# Antibody Fv design against a bacterial glycogen-binding domain protein

The Fv covered a surface of β-strands and loops that mixed aromatic side chains with glutamates, lysines and glutamines. This surface belonged to a bacterial AMP-activated protein kinase glycogen-binding domain-containing protein, of which the sequence here may be a single domain. All structures and binding outcomes were computed predictions, and none was tested by experiment.

Target sequence: MLTMKKNGNRVWVTFTFSPTYSVEDVAVSGEWNEWKEEPMKQKKNGDYYITKILRAGDSFQFGYKVNQNDWLTEEACPSVPTVYASQNSLLTL

Starting Fv: VH: QVQLQQSGPRLVRPSQTLSLTCAISGDSITNRNFAWSWIRQSPSRGLEWLGRTHYYNSWSNKYAVSVESRITVNPDTSRNQFTLQLNSVTPEDTALYYCARAVFGGPSPGVLDYWGQGTLVTVSS VL: QSALTQPASVSGSPGQSITISCTGTSSDKGLINDVHWYQQHPDKAPKVLLYEVTKRASGVSSRFSGSKSGNTASLTISGLQAEDQADYHCQSIDDDLRLVFGGGTKLTVL

Numbering runs sequentially along each chain. Binder residues carry VH or VL, and residues without a prefix belong to the target. Each variant was made from the best design so far, called the parent, and compared with it.

At the start, CDR-H3 lay across target E34, W35, W71, V83, Y84 and S86. CDR-H1 and CDR-H2 reached E31, E34, V83 and the S59–Q61 strand, while VL contacted E34, K36, K65 and Y84.

## The three VH loops

VH G105Y, in CDR-H3, ranked far lower than the starting design. The glycine had only grazed target W35, and the tyrosine could not be placed reliably, so its contacts offered no explanation. The loop may have needed glycine's small size or backbone freedom.

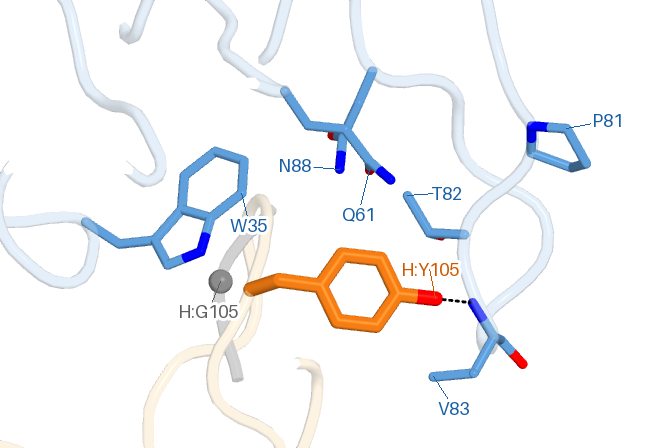
VH G105Y, with the old residue in gray, the new side chain in orange and target residues including W35, Q61 and N88 in blue. In every panel, a dashed line is a polar contact in that particular model; a bond that most other predictions lack is treated as absent in the text.

VH Y56F, in CDR-H2, gave a better predicted binder and became the parent. Both rings rested against target E31 and F60, but removing the hydroxyl removed a hydrogen bond to the S59 backbone. That bond may not have repaid the cost of taking a polar group out of water.

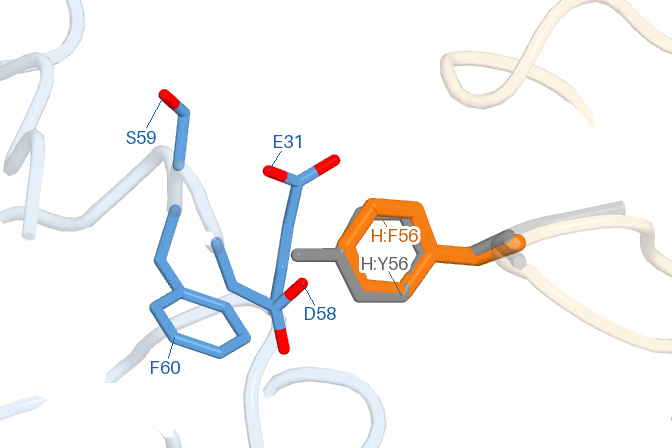
VH Y56F beside target E31, S59 and F60.

With VH N33Y, in CDR-H1, computed binding went up, and the mutation was kept. Like the asparagine, the tyrosine hydrogen-bonded to target Q61, but it also packed against Q61 and T82 and bonded to the P81 backbone. Bridging these strands probably outweighed the loss of the VH R32 bond to the S59 backbone and the VL L97 contact with E34.

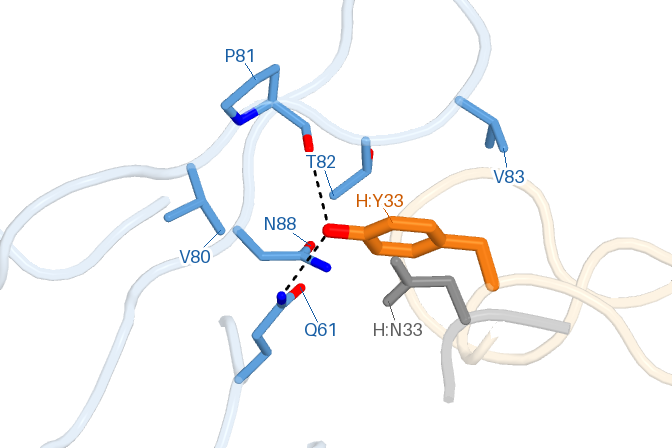
VH N33Y among target Q61, P81, T82 and V83.

## CDR-H3 between target Y84 and W35

VH V103W scored about level with the parent and was not kept. Valine lay against target V83 and Y84, and tryptophan extended this to T82, while VH R52 and VH H54 gained contacts with E34. However, VH Y33 let go of P81 and T82, and VH F104 lost its packing on W35, so gains and losses may have cancelled.

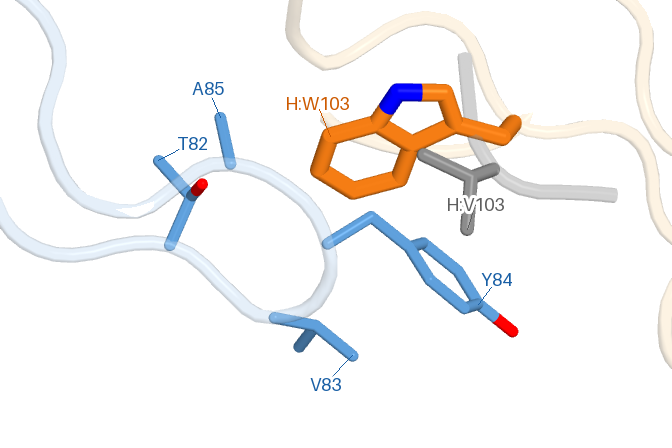
VH V103W next to target T82, V83 and Y84.

The predicted effect of VH G106Y was strongly negative. Where glycine had only brushed the target, tyrosine packed against S29, W35, E37, K65 and W71, with a hydrogen bond to E37 and another from its backbone to N88. VH Y33 again lost P81 and T82. Despite its many contacts, the ring may have wedged the loop out of a better position.

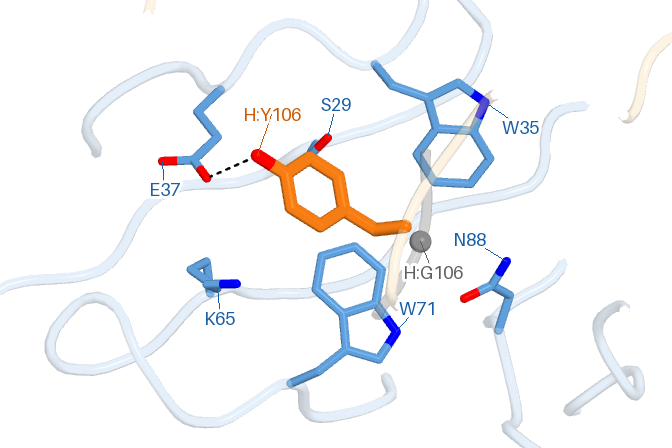
VH G106Y with target S29, W35, E37, K65 and W71.

VH V103Y left computed binding essentially unchanged, and the parent stayed. Tyrosine covered target V83 and Y84 as valine had. VH R52 and VH H54 again engaged E34, while VH Y33 lost its packing on Q61 and T82 and its bond to P81. Both aromatic replacements seemed to redistribute contacts without net benefit.

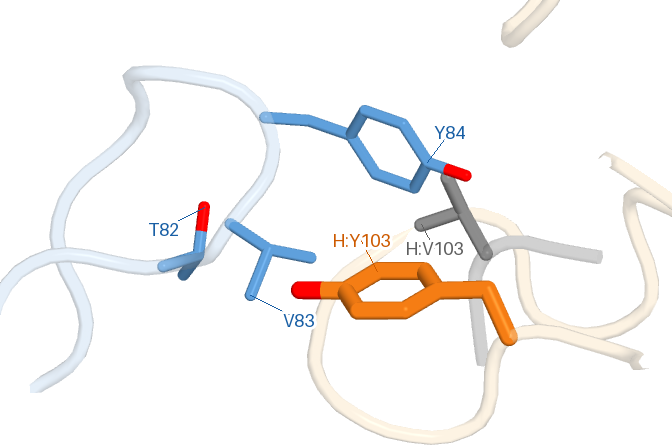
VH V103Y alongside target T82, V83 and Y84.

The variant combining VH G106W with the framework mutation VL Y51A scored below the parent. Tryptophan filled the space beside target W35, E37, K65 and W71 and hydrogen-bonded to S29 and the W35 backbone. VL A51 still touched Y84, and VL K55 gained contacts with Y84 and S86, but VH Y33 lost Q61 and P81. Neither mutation was tested alone, although the result fitted the idea that a large ring was unwelcome at VH 106.

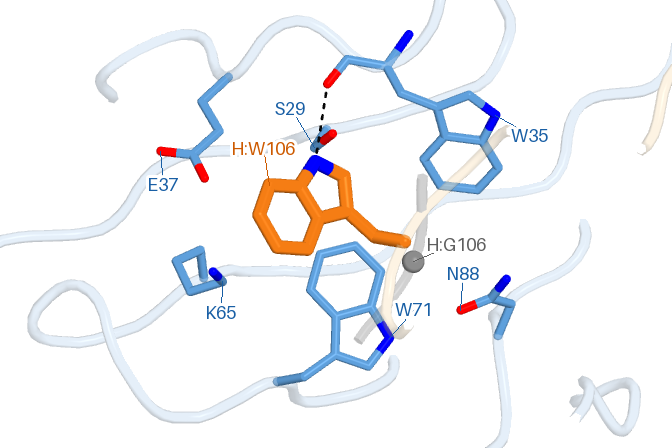
VH G106W with target S29, W35, E37, K65 and W71.

## CDR-H1 at target V83 and E31

VH F34R made a much poorer predicted binder. Phenylalanine had packed against target V83, which arginine scarcely reached. VH V103 also lost V83, and VH Y33 lost P81 and T82. A flexible, charged side chain was probably a poor substitute for a ring in this hydrophobic cluster, and new contacts at E34 did not compensate.

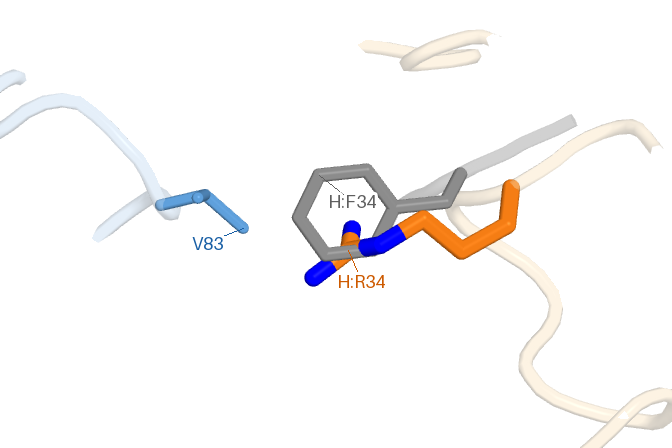
VH F34R beside target V83.

With VH R32N, computed binding went down sharply. Arginine had formed a salt bridge with target E31 and leaned on Q61, whereas the short, neutral asparagine made only glancing contact with E31. CDR-H3 also lost some packing on S86 and Y84. Although contacts appeared at E34 and W35, the missing charge pair likely mattered more.

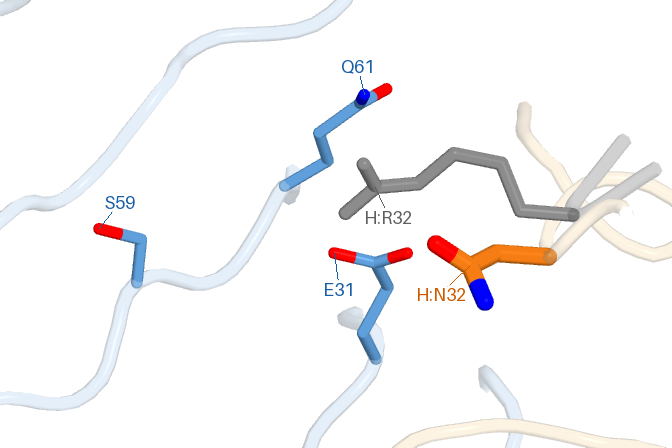
VH R32N near target E31, S59 and Q61.

## Supporting positions, the VL loops and target Y84

Together, VH A102G and VL R98Y ranked higher than the parent, and both were carried forward. Neither position held a steady target contact before or after. Elsewhere, VH Y33 gained packing on V83 and VL L97 regained E34. An indirect effect on the shape of CDR-H3 or CDR-L3 was plausible, but neither mutation could be credited separately.

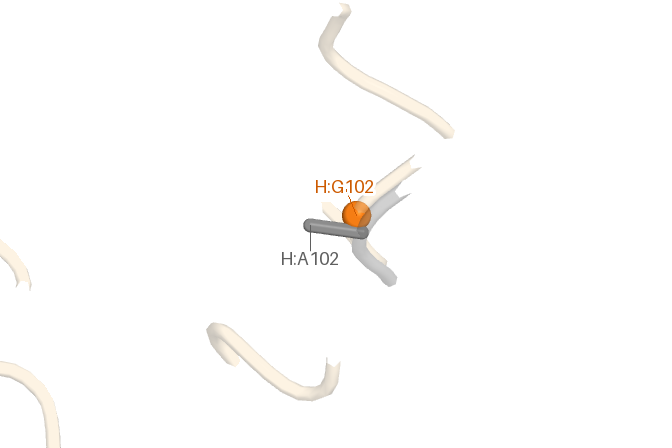
VH A102G, with no target residue close enough to show.

Pairing VL G30K with VL A57P had a neutral predicted effect, and neither was kept. In CDR-L1, lysine just reached target P39, where glycine had made no lasting contact. VL 57, in CDR-L2, stayed off the target as either alanine or proline.

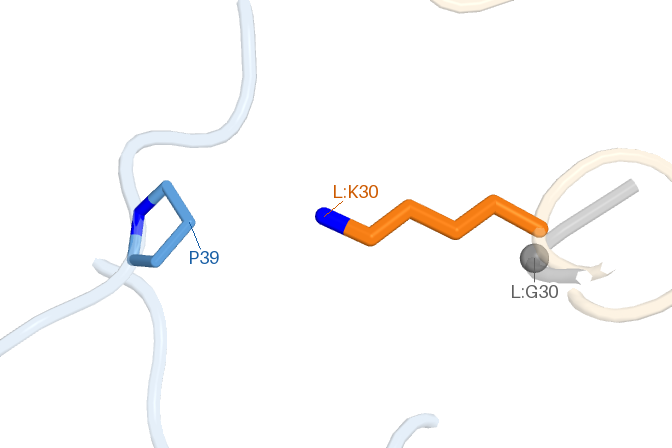
VL G30K near target P39.

VL I93S, in CDR-L3, scored far below the parent. Neither side chain contacted the target consistently. VL L97 lost E34 and VL N33 gained a hydrogen bond to the Q68 backbone, which hardly explained so large a drop. Isoleucine may have supported the loops through hydrophobic packing inside the Fv, something a small polar serine could not supply.

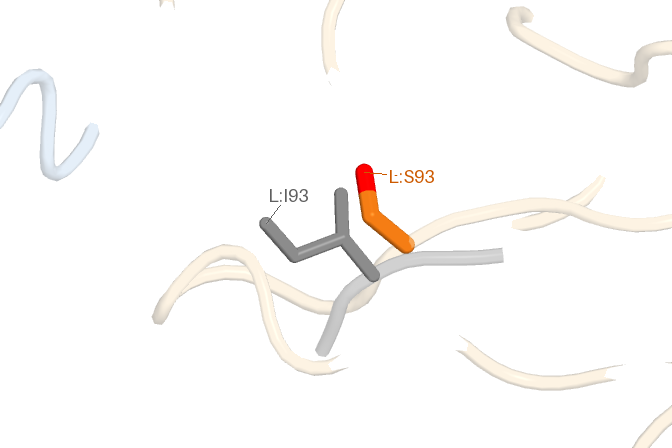
VL I93S, with no target residue within drawing range.

VH V111L ranked alongside the parent and was not adopted. Leucine met target Y84 as valine had, but VH V103 and VH S108 lost their contacts with that ring. The longer side chain seemed to displace its neighbours without adding anything.

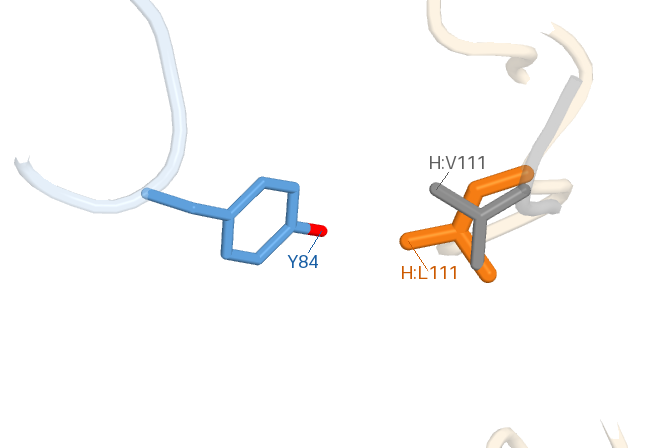
VH V111L against target Y84.

On its own, VL G30K made no appreciable difference to computed binding and was left out. This time the lysine skimmed target E37, but it formed no salt bridge. Merely placing opposite charges near each other was apparently not enough.

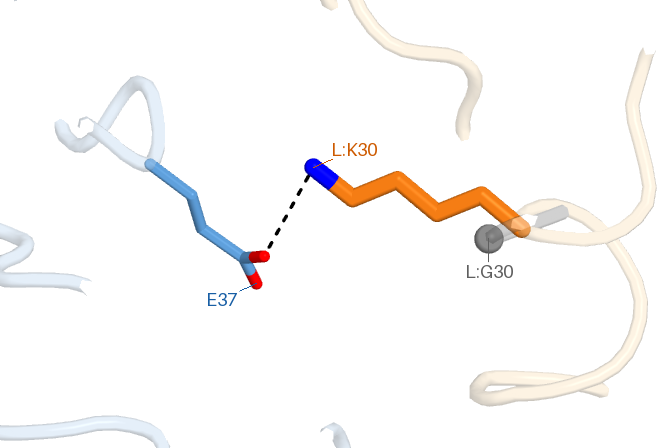
VL G30K near target E37.

VL A57P alone scored about the same as the parent, which was retained. Neither residue engaged the target, and any stiffening of the loop by proline brought no evident benefit.

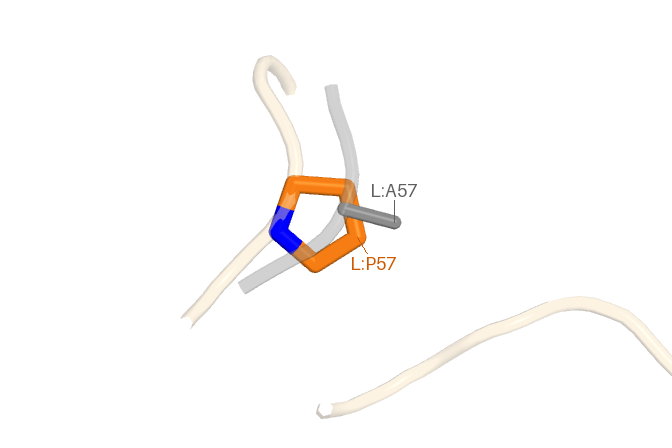
VL A57P, with no target residue near enough to appear.

Combining VH V111L with VL A57P left the ranking much as it was. Leucine took over valine's contact with target Y84, VH S108 lost its own, and the proline remained off the target. Mutations that were neutral separately stayed neutral together, and the parent stood.

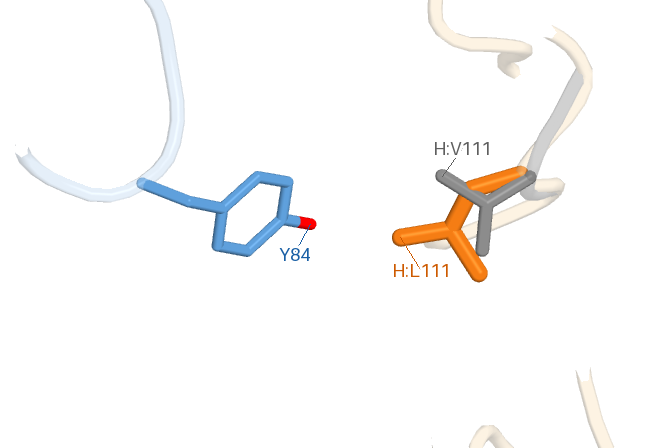
VH V111L and target Y84 in the variant that also carried VL A57P.

## The whole interface

The best design carried VH N33Y, VH Y56F, VH A102G and VL R98Y, and it was a far better predicted binder than the starting Fv.

Final Fv: VH: QVQLQQSGPRLVRPSQTLSLTCAISGDSITNRYFAWSWIRQSPSRGLEWLGRTHYFNSWSNKYAVSVESRITVNPDTSRNQFTLQLNSVTPEDTALYYCARGVFGGPSPGVLDYWGQGTLVTVSS VL: QSALTQPASVSGSPGQSITISCTGTSSDKGLINDVHWYQQHPDKAPKVLLYEVTKRASGVSSRFSGSKSGNTASLTISGLQAEDQADYHCQSIDDDLYLVFGGGTKLTVL

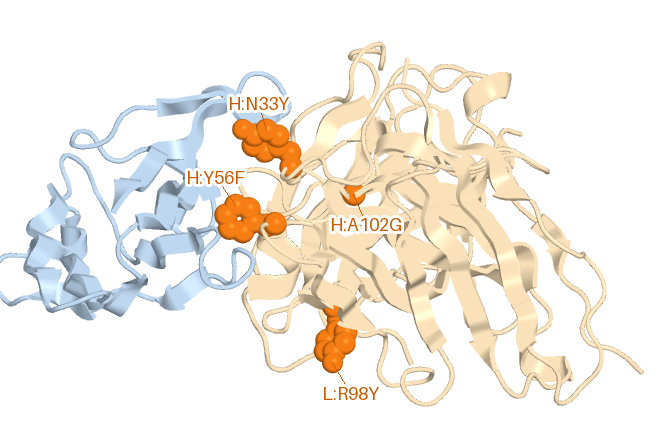
The final complex, with the target in pale blue, the binder in pale orange and side chains that differ from the start as orange spheres.

In this confidently modelled interface, the predictions favored aromatic residues along the target's strands: tyrosine at VH 33 to link Q61 with P81–V83, phenylalanine at VH 34 against V83, and phenylalanine at VH 56 against E31 and F60. VH F104 covered E34 and W35, and VH P107 covered W71, T82 and S86. Around Y84, valines sufficed at VH 103 and VH 111, joined by VH S108, VL Y51 and a hydrogen bond from VH D113.

Among the charged contacts, the predictions favored keeping a long, positive side chain at VH 32 opposite E31. VL D34 paired with K65, despite lying near the like-charged E37, and VL D96 paired with K36, though neither aspartate was varied.

The predictions disfavored large rings in place of VH G105 or VH G106, arginine in the cluster around V83, and serine in place of VL I93. Overall, they favored a compact CDR-H3 that left VH Y33 seated on the target, since extra contacts made at that residue's expense never raised the ranking.